The target is a DUF309 domain-containing protein from Acidianus, possibly a single domain of it: MERKIYFYDKEKYFPLIKQFLRERGINVIDVRLCKYMEVDAEGNVEDILGKANFIVDTKNLEEGNFFYLFSEGRFWEAHESLEKIWRTKDGKEKDFQQSLILIATAMLKYCKGEKDIAFKLIMNAREILGKTTNNELLEFLKNIIVQK

The starting design is a 91-residue minibinder: MKKFEDLSPEEKKEVLEKLKNPHLLKATIYLMELKAQPDITYEEAKKKIEEKAEEVKKSYPFTDEQKKVIDEAYEEIIRILKILVKNDELQ

Backbone model:
């Protein structure tokens, strides 16, 4: 069974839903309450919870959609969209991407109820962004557009 | 490389979206700092986020288009705040 994320309305959430699914043979990796209730699992979740609003196959995640996914509260996918890219970057661009990863992870942890971890990750992201001054951020963005 | 003024409307939109990114990150950090405060309400946090957006716009001589980008970033963070408050109610 391939790992998929099943997206449900948050009203379908109930306490112990992970245990409920595991008792019924689903390999639950995570249940996250973000914009949707996200059931990250292997197995036929729809046989148990009914038809999902939509389903994402984790093998087919697209790169470069970070800010769209982030604004949609899809923080796990936002995080994953950057892990591949982050490993290929150096210098100040790597620090910027690292701060994005930390912020997405913090939001994900918050959605999972792991708030203390989320706040610690935010402090780390703030420290990295503090090293990258407003001038450096502006110069990074200017390198996309050069006046000739 | 083209000047911004020479870009098509669609190209200008793409560049402005990229310029929003650092503002969105800083706004997210502020959101989470607010959520770290015990007992902060949605209305209190929303008001502080709106005030932070005004503070940021005054901190540097941004152009009108850059100010719109800042407003968009902080509006997105208010939407995320609403998501997080609803999640807290379910948990």
């Amino acid at each position: 069974m391939e790992r998929k994320i099943y997206f449900y309305d948050k009203e379908k959430y109930f306490p112990l839903i992970k245990q409920f699914l595991r008792e019924r043979g689903i390999n639950v990796i995570d249940v996250r309450l973000c914009k949707y209730m996200e059931v990250d699992a292997e197995g036929n979740v729809e046989d148990i919870l009914g038809k999902a609003n939509f389903i994402v196959d984790t093998k087919n995640l697209e790169e470069g959609n970070f800010f769209y996914l982030f604004s949609e509260g899809r923080f796990w996918e936002a995080h994953e969209s950057l892990e591949k890219i982050w490993r290929t970057k150096d210098g100040k661009e790597k620090d910027f991407q690292q701060s994005l990863i930390l912020i997405a992870t913090a939001m994900l942890k918050y959605c999972k109820g792991e708030k203390d971890i989320a706040f610690k990750l935010i402090m780390n992201a703030r420290e990295i962004l503090g090293k990258t001054t407003n001038n450096e951020l502006l110069e990074f963005l200017k390198n996309i557009i050069v006046q000739k | 490389m083209k000047k911004f003024e020479d870009l098509s409307p669609e190209e200008k939109k793409e560049v402005l979206e990229k310029l929003k990114n650092p503002h969105l990150l800083k706004a997210t950090i502020y959101l989470m700092e607010l959520k770290a405060q015990p007992d902060i309400t949605y209305e209190e946090a929303k008001k502080k986020i709106e005030e932070k957006a005004e503070e940021v716009k005054k901190s540097y001589p941004f152009t009108d288009e850059q100010k719109k980008v800042i407003d968009e970033a902080y509006e997105e963070i208010i939407r995320i705040l609403k998501i997080l408050v609803k999640n807290d109610e379910l948990q």

The site is mostly helical. It includes the target's hydrophobic F67, F70, F96, L100, I103, M107, F119 and I122, along with Y110 and the charged K10, K115 and R126. The binder meets it mainly through its first and third helices. Everything said here about structure and binding comes from computed predictions, not measurements.

Each round makes substitutions in the current lead, the best design so far, and compares the result with it.

Problem: Binder I29, in the first helix, rests against target I103, I122 and R126. Assess whether I to P at position 29 damages predicted binding.

Solution: It does; predicted binding suffers. P29 keeps I122 and R126 but loses I103, and binder L24 leaves target F67. Proline probably reaches less far and strains the helix, since it cannot donate a backbone hydrogen bond. The starting design remains the lead.

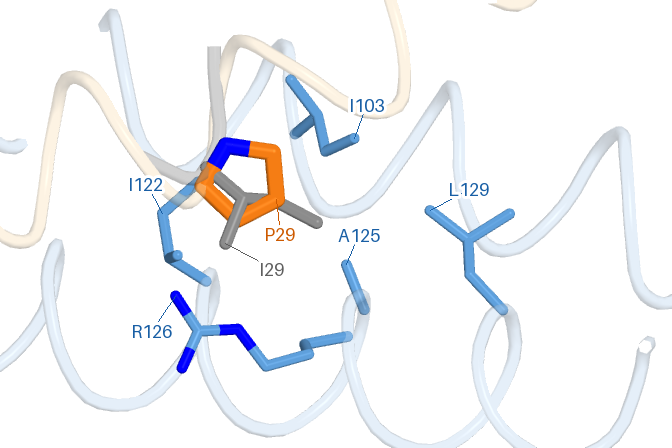
I to P at position 29 near target I103, I122 and R126, with the old side chain gray, the new one orange and target residues blue, as in every close-up. Dashes in these pictures mark polar contacts in a single prediction; the text goes by what most predictions agree on, which may be fewer bonds.

Problem: Binder N87, in the third helix, only grazes target K10, L33, C34 and C111. What's the likely effect of N to A at position 87?

Solution: Likely no real change in binding. A87 sits against C111, while binder P22 gains target F96 and binder V15 loses target I145. The amide seems to contribute little in this pose, and the substitution is not kept.

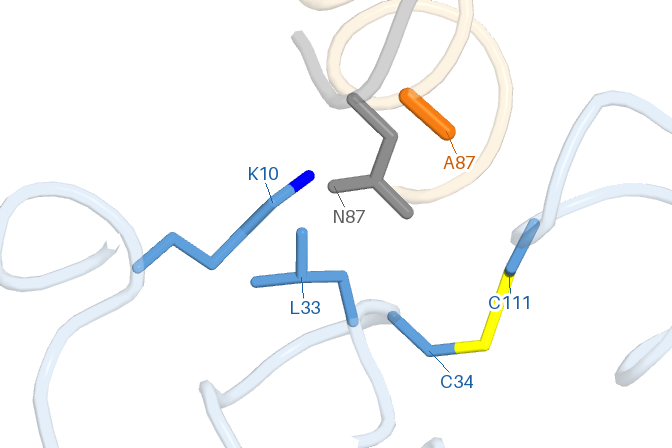
N to A at position 87, near target K10, L33, C34 and C111.

Problem: Binder K2, in the opening loop, brushes target V146. Would K to E at position 2 be a step backward?

Solution: No, the prediction is more like standing still. E2 brushes V146 just as lightly, so charge probably matters little at this fringe. The lead keeps K2.

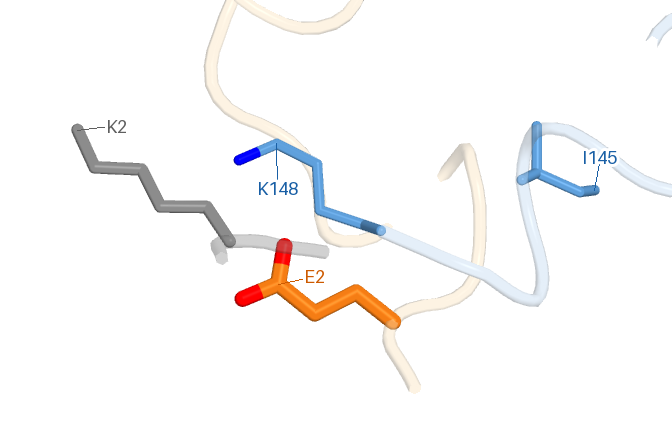
K to E at position 2 near target I145 and K148, with the old binder laid onto the new pose.

Problem: Binder K2 hardly meets target V146, while binder L25 nestles among target F96, L100, I103 and L129. Is this binder improved by K to Y at position 2 with L to E at position 25?

Solution: It appears not; predicted binding worsens sharply, and the binder cannot be placed reliably. Burying a carboxylate among hydrophobic side chains is costly, making E25 the likelier cause, though the pair is not separated. Both are dropped.

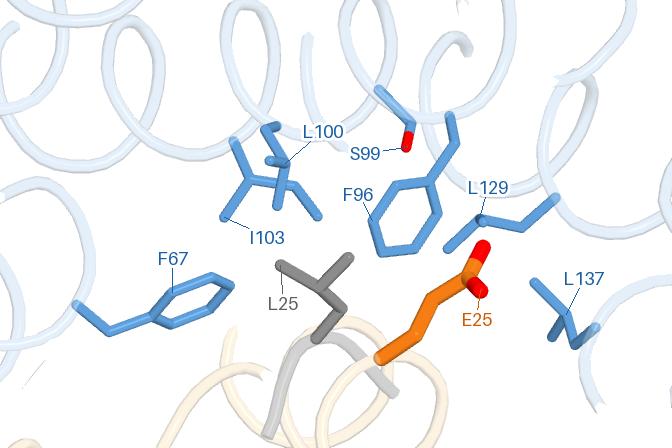
L to E at position 25 near target F96, L100, I103 and L129, with the variant laid onto the earlier pose.

Problem: Binder M1 lies against target I144 and V146, and binder L84, in the third helix, against target M107 and Y110. Assess whether M to F at position 1 with L to H at position 84 damages predicted binding.

Solution: It does, severely, and the model finds no trustworthy pose. A polar imidazole may suit the greasy surface beside M107 poorly, but F1 could share the blame. Neither is kept.

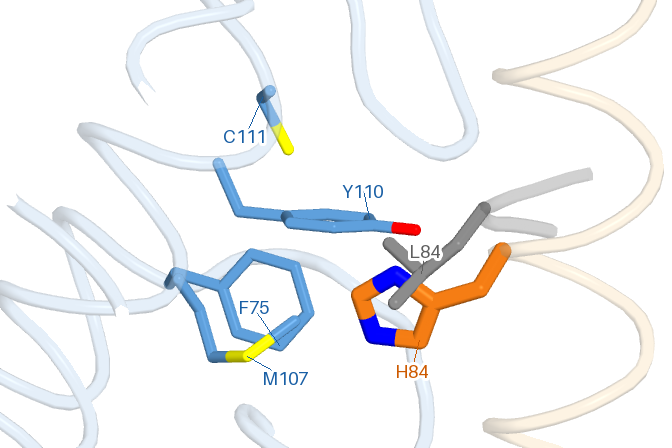
L to H at position 84, near target F75, M107, Y110 and C111.

Problem: Binder K26 hydrogen-bonds to target N134, and binder K35 leans on target Y110. What's the likely effect of K to Y at position 26 with K to S at position 35?

Solution: Likely a large loss in binding. Y26 trades the hydrogen bond for packing against N134, L137 and L138, while S35 touches and hydrogen-bonds to Y110. However, binder D88 loses its hold on Y110, and binder M32 leaves target F119. Those losses may outweigh the gains, though neither substitution can be singled out. The lead stands.

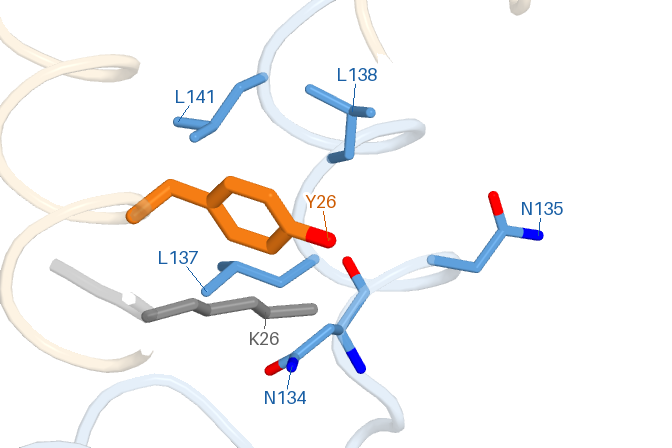
K to Y at position 26, near target N134, L137 and L138.

Problem: Binder L19 contacts target L141, and binder K86 skims target K10 and E11. Would L to R at position 19 with K to E at position 86 be a step backward?

Solution: No, a predicted step forward. The pose shifts: R19 lies against target F67 and hydrogen-bonds to target S71, and E86 forms a salt bridge with K10. Binder K3, F4 and E5 pick up target F54, Y68 and R74, respectively, while binder V15, N21 and L24 lose contacts. Placing an opposite charge beside K10 plausibly helps, but the credit belongs to the pair. This variant becomes the current lead.

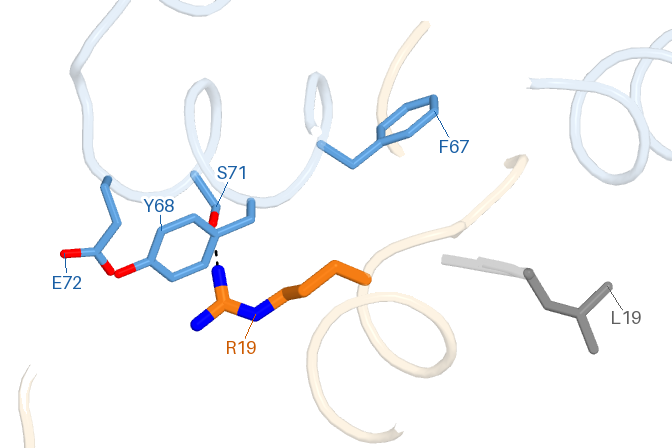
L to R at position 19 near target F67 and S71, with the old binder laid onto the new pose.

Problem: Binder E5 now pairs with target R74. Binder D88 touches and hydrogen-bonds to target Y110 and forms a salt bridge with target K115. Is this binder improved by E to R at position 5 with D to N at position 88?

Solution: It appears not; predicted binding is far worse. R5 finds no lasting partner, N88 only grazes Y110 and K115, and binder K3, L16 and N87 lose contacts. Each substitution removes an acid facing a positive target residue, so either or both could be responsible. Both are discarded.

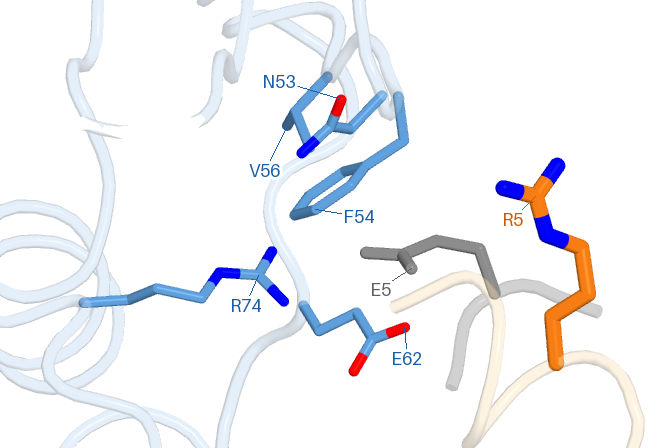
E to R at position 5, near target F54, E62 and R74.

Problem: Binder L84 still sits against target M107 and Y110. Assess whether L to K at position 84 damages predicted binding.

Solution: It does; predicted binding suffers heavily, with no dependable pose. This substitution comes alone, so the position itself is implicated. Together with the histidine variant, it suggests that this patch accepts polar or charged groups poorly. L84 stays.

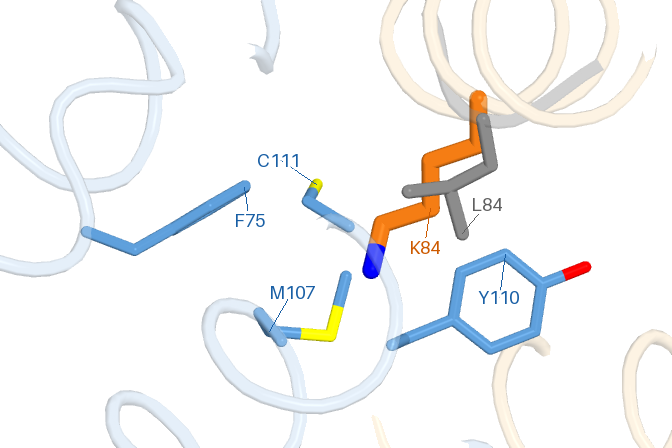
L to K at position 84 near target M107 and Y110, with the variant laid onto the earlier pose.

Problem: Binder P22, in the first helix, touches target L138 and L141. What's the likely effect of P to L at position 22?

Solution: Likely a gain in binding. L22 settles against target N134, L137 and L138. Binder E17, K18 and N21 gain target I145, K142 and F67, respectively, while binder K3, F4 and E5 lose their recent contacts. Leucine probably covers the hydrophobic patch better and favors a regular helix. The current lead now carries R19, L22 and E86.

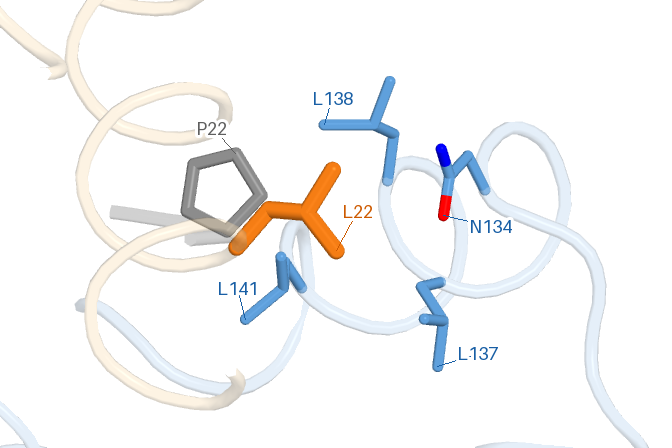
P to L at position 22, near target N134, L137, L138 and L141.

Problem: Binder E33 lies against target R126 and forms a salt bridge with it. Would E to D at position 33 be a step backward?

Solution: No, predicted binding stays about level. The shorter D33 keeps the bridge but not the packing, and binder E17 leaves target I145. Charge seems to matter more than length here. The lead retains E33.

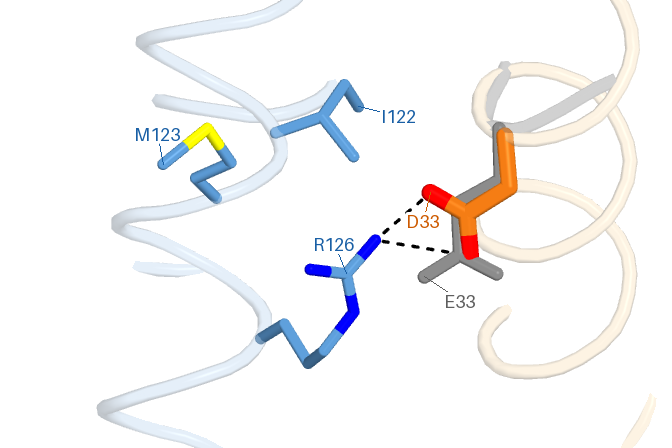
E to D at position 33, near target I122, M123 and R126.

Problem: Binder K35 rests on target Y110, and binder E76 is in faint contact with target S71. Is this binder improved by K to E at position 35 with E to N at position 76?

Solution: It appears not; predicted binding worsens. E35 touches and hydrogen-bonds to Y110, N76 bonds to the backbone of S71, and binder I80 and N87 gain contacts. Yet binder E17, I29 and M32 lose target I145, I103 and F119, respectively. As in the S35 variant, a new bond to Y110 accompanies the loss of F119, hinting that polar gains do not repay disturbed packing. Neither substitution is tested alone, and neither is kept.

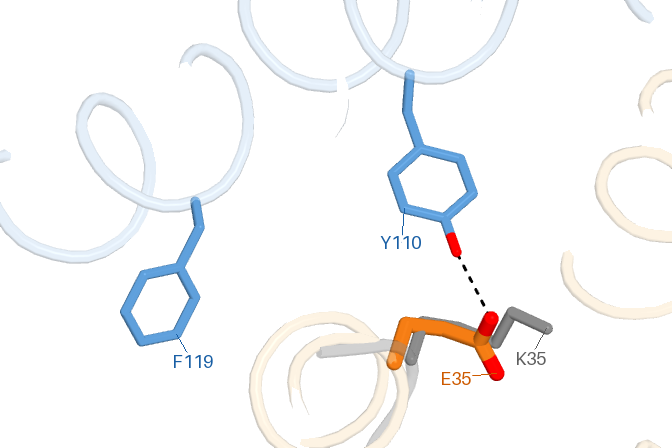
K to E at position 35, near target Y110 and F119.

Problem: Binder Q91, the terminal residue, hydrogen-bonds to the backbone of target C111. Assess whether Q to M at position 91 damages predicted binding.

Solution: It doesn't; predicted binding is stable. M91 only skirts target L33, C111 and K112, and binder L90 leaves L33. A hydrogen bond at an exposed chain end is probably worth little. The lead is unchanged.

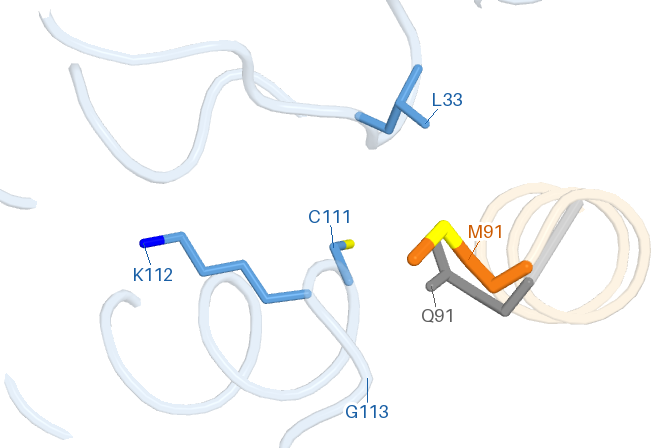
Q to M at position 91, near target L33, C111 and K112.

Problem: In the current lead, binder L25 fits against target F67, F96 and L100. What's the likely effect of L to I at position 25?

Solution: Likely no real change in binding. I25 keeps the same partners, although binder I83 loses target C34. Unlike glutamate, isoleucine preserves the hydrophobic bulk this pocket seems to need. L25 is retained.

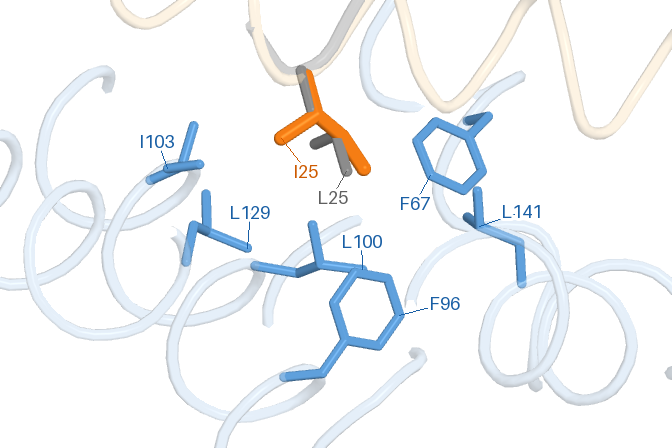
L to I at position 25, near target F67, F96 and L100.

Problem: Binder I29 contacts target I103, I122 and R126, while binder N87 now touches target C111 and hydrogen-bonds to its backbone. Would I to Y at position 29 with N to K at position 87 be a step backward?

Solution: Yes, predicted binding worsens greatly, and no credible pose emerges. Tyrosine may overfill the space isoleucine occupies, or lysine may be repelled by nearby target K10; the pair leaves this open. Both are dropped.

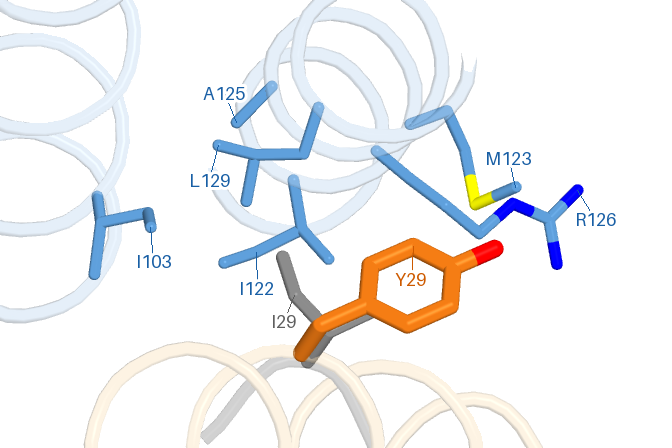
I to Y at position 29 near target I103, I122 and R126, with the variant laid onto the earlier pose.

Problem: Binder K26 still hydrogen-bonds to target N134. Is this binder improved by K to R at position 26?

Solution: It appears not; predicted binding hardly changes. R26 keeps the bond, suggesting that either long, basic donor serves. Binder R19 gains target L138, while binder E17 and E33 lose some packing. The lead keeps K26.

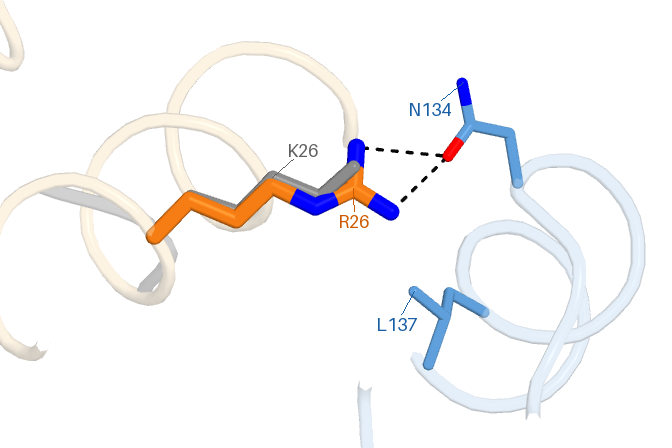
K to R at position 26, near target N134 and L137.

Problem: Binder E14 has no consistent target partner, and binder L24 lightly touches target F67. Assess whether E to W at position 14 with L to P at position 24 damages predicted binding.

Solution: It does; predicted binding suffers badly. The pose shifts, with W14 against target L137 and L141 and P24 against F67. Binder M1 and T28 gain contacts and binder K18 swaps target K142 for E93, while binder E17 and L22 lose target I145 and N134. The contacts alone do not explain so large a drop. Proline may distort the first helix, or tryptophan may pull it out of place. Neither is kept.

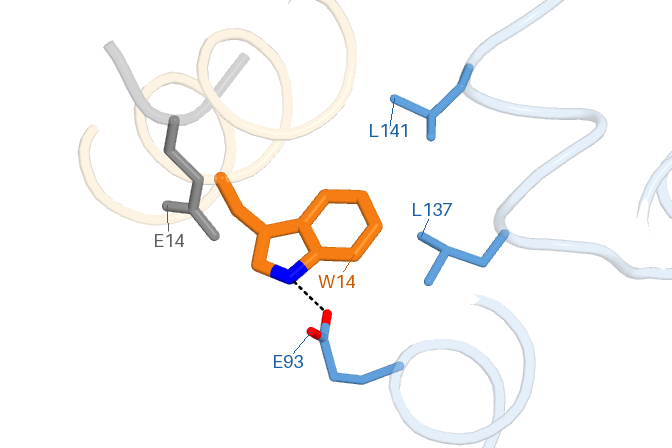
E to W at position 14 near target L137 and L141, with the old binder laid onto the new pose.

The best design overall comes from round 10 and carries L to R at position 19, P to L at position 22 and K to E at position 86. It is predicted to bind far better than the start, with a confidently modelled interface: MKKFEDLSPEEKKEVLEKRKNLHLLKATIYLMELKAQPDITYEEAKKKIEEKAEEVKKSYPFTDEQKKVIDEAYEEIIRILKILVENDELQ

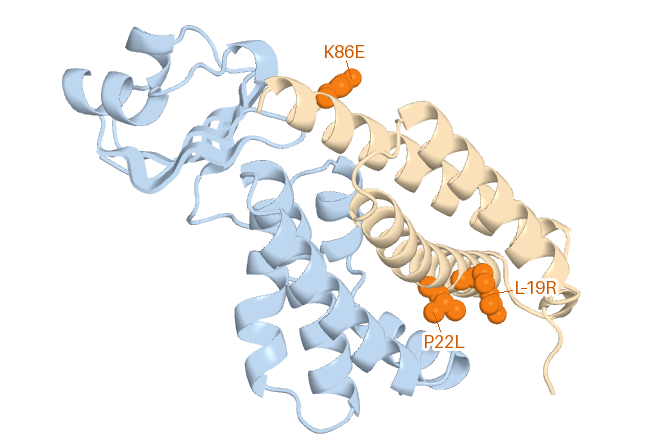
The whole final complex, with the target pale blue, the binder pale orange and side chains that differ from the start as orange spheres.

For this target, the predictions favor a hydrophobic face on the binder's first helix: leucine at 22 against target L137 and L138, leucine or isoleucine at 25 against target F96 and L100, and isoleucine at 29 against target I103 and I122. On the third helix, they favor leucine at 84 against target M107 and Y110. Binder T28, M32, A36 and I80 extend this surface, though none is varied.

Around that core, the modelled interface favors E or D at 33 for target R126, and K or R at 26 for target N134. Acids at 86 and 88 meet target K10 and K115, although both are tested only in paired substitutions. R19 arrives with E86 but is not among the main final contacts. Positions 2 and 91 look tolerant.

The predictions argue against lysine at 84 and proline at 29. Less certainly, they disfavor an acid at 25, histidine at 84, a bulky ring at 29, proline at 24, and new hydrogen bonds from position 35 that come at the expense of hydrophobic packing.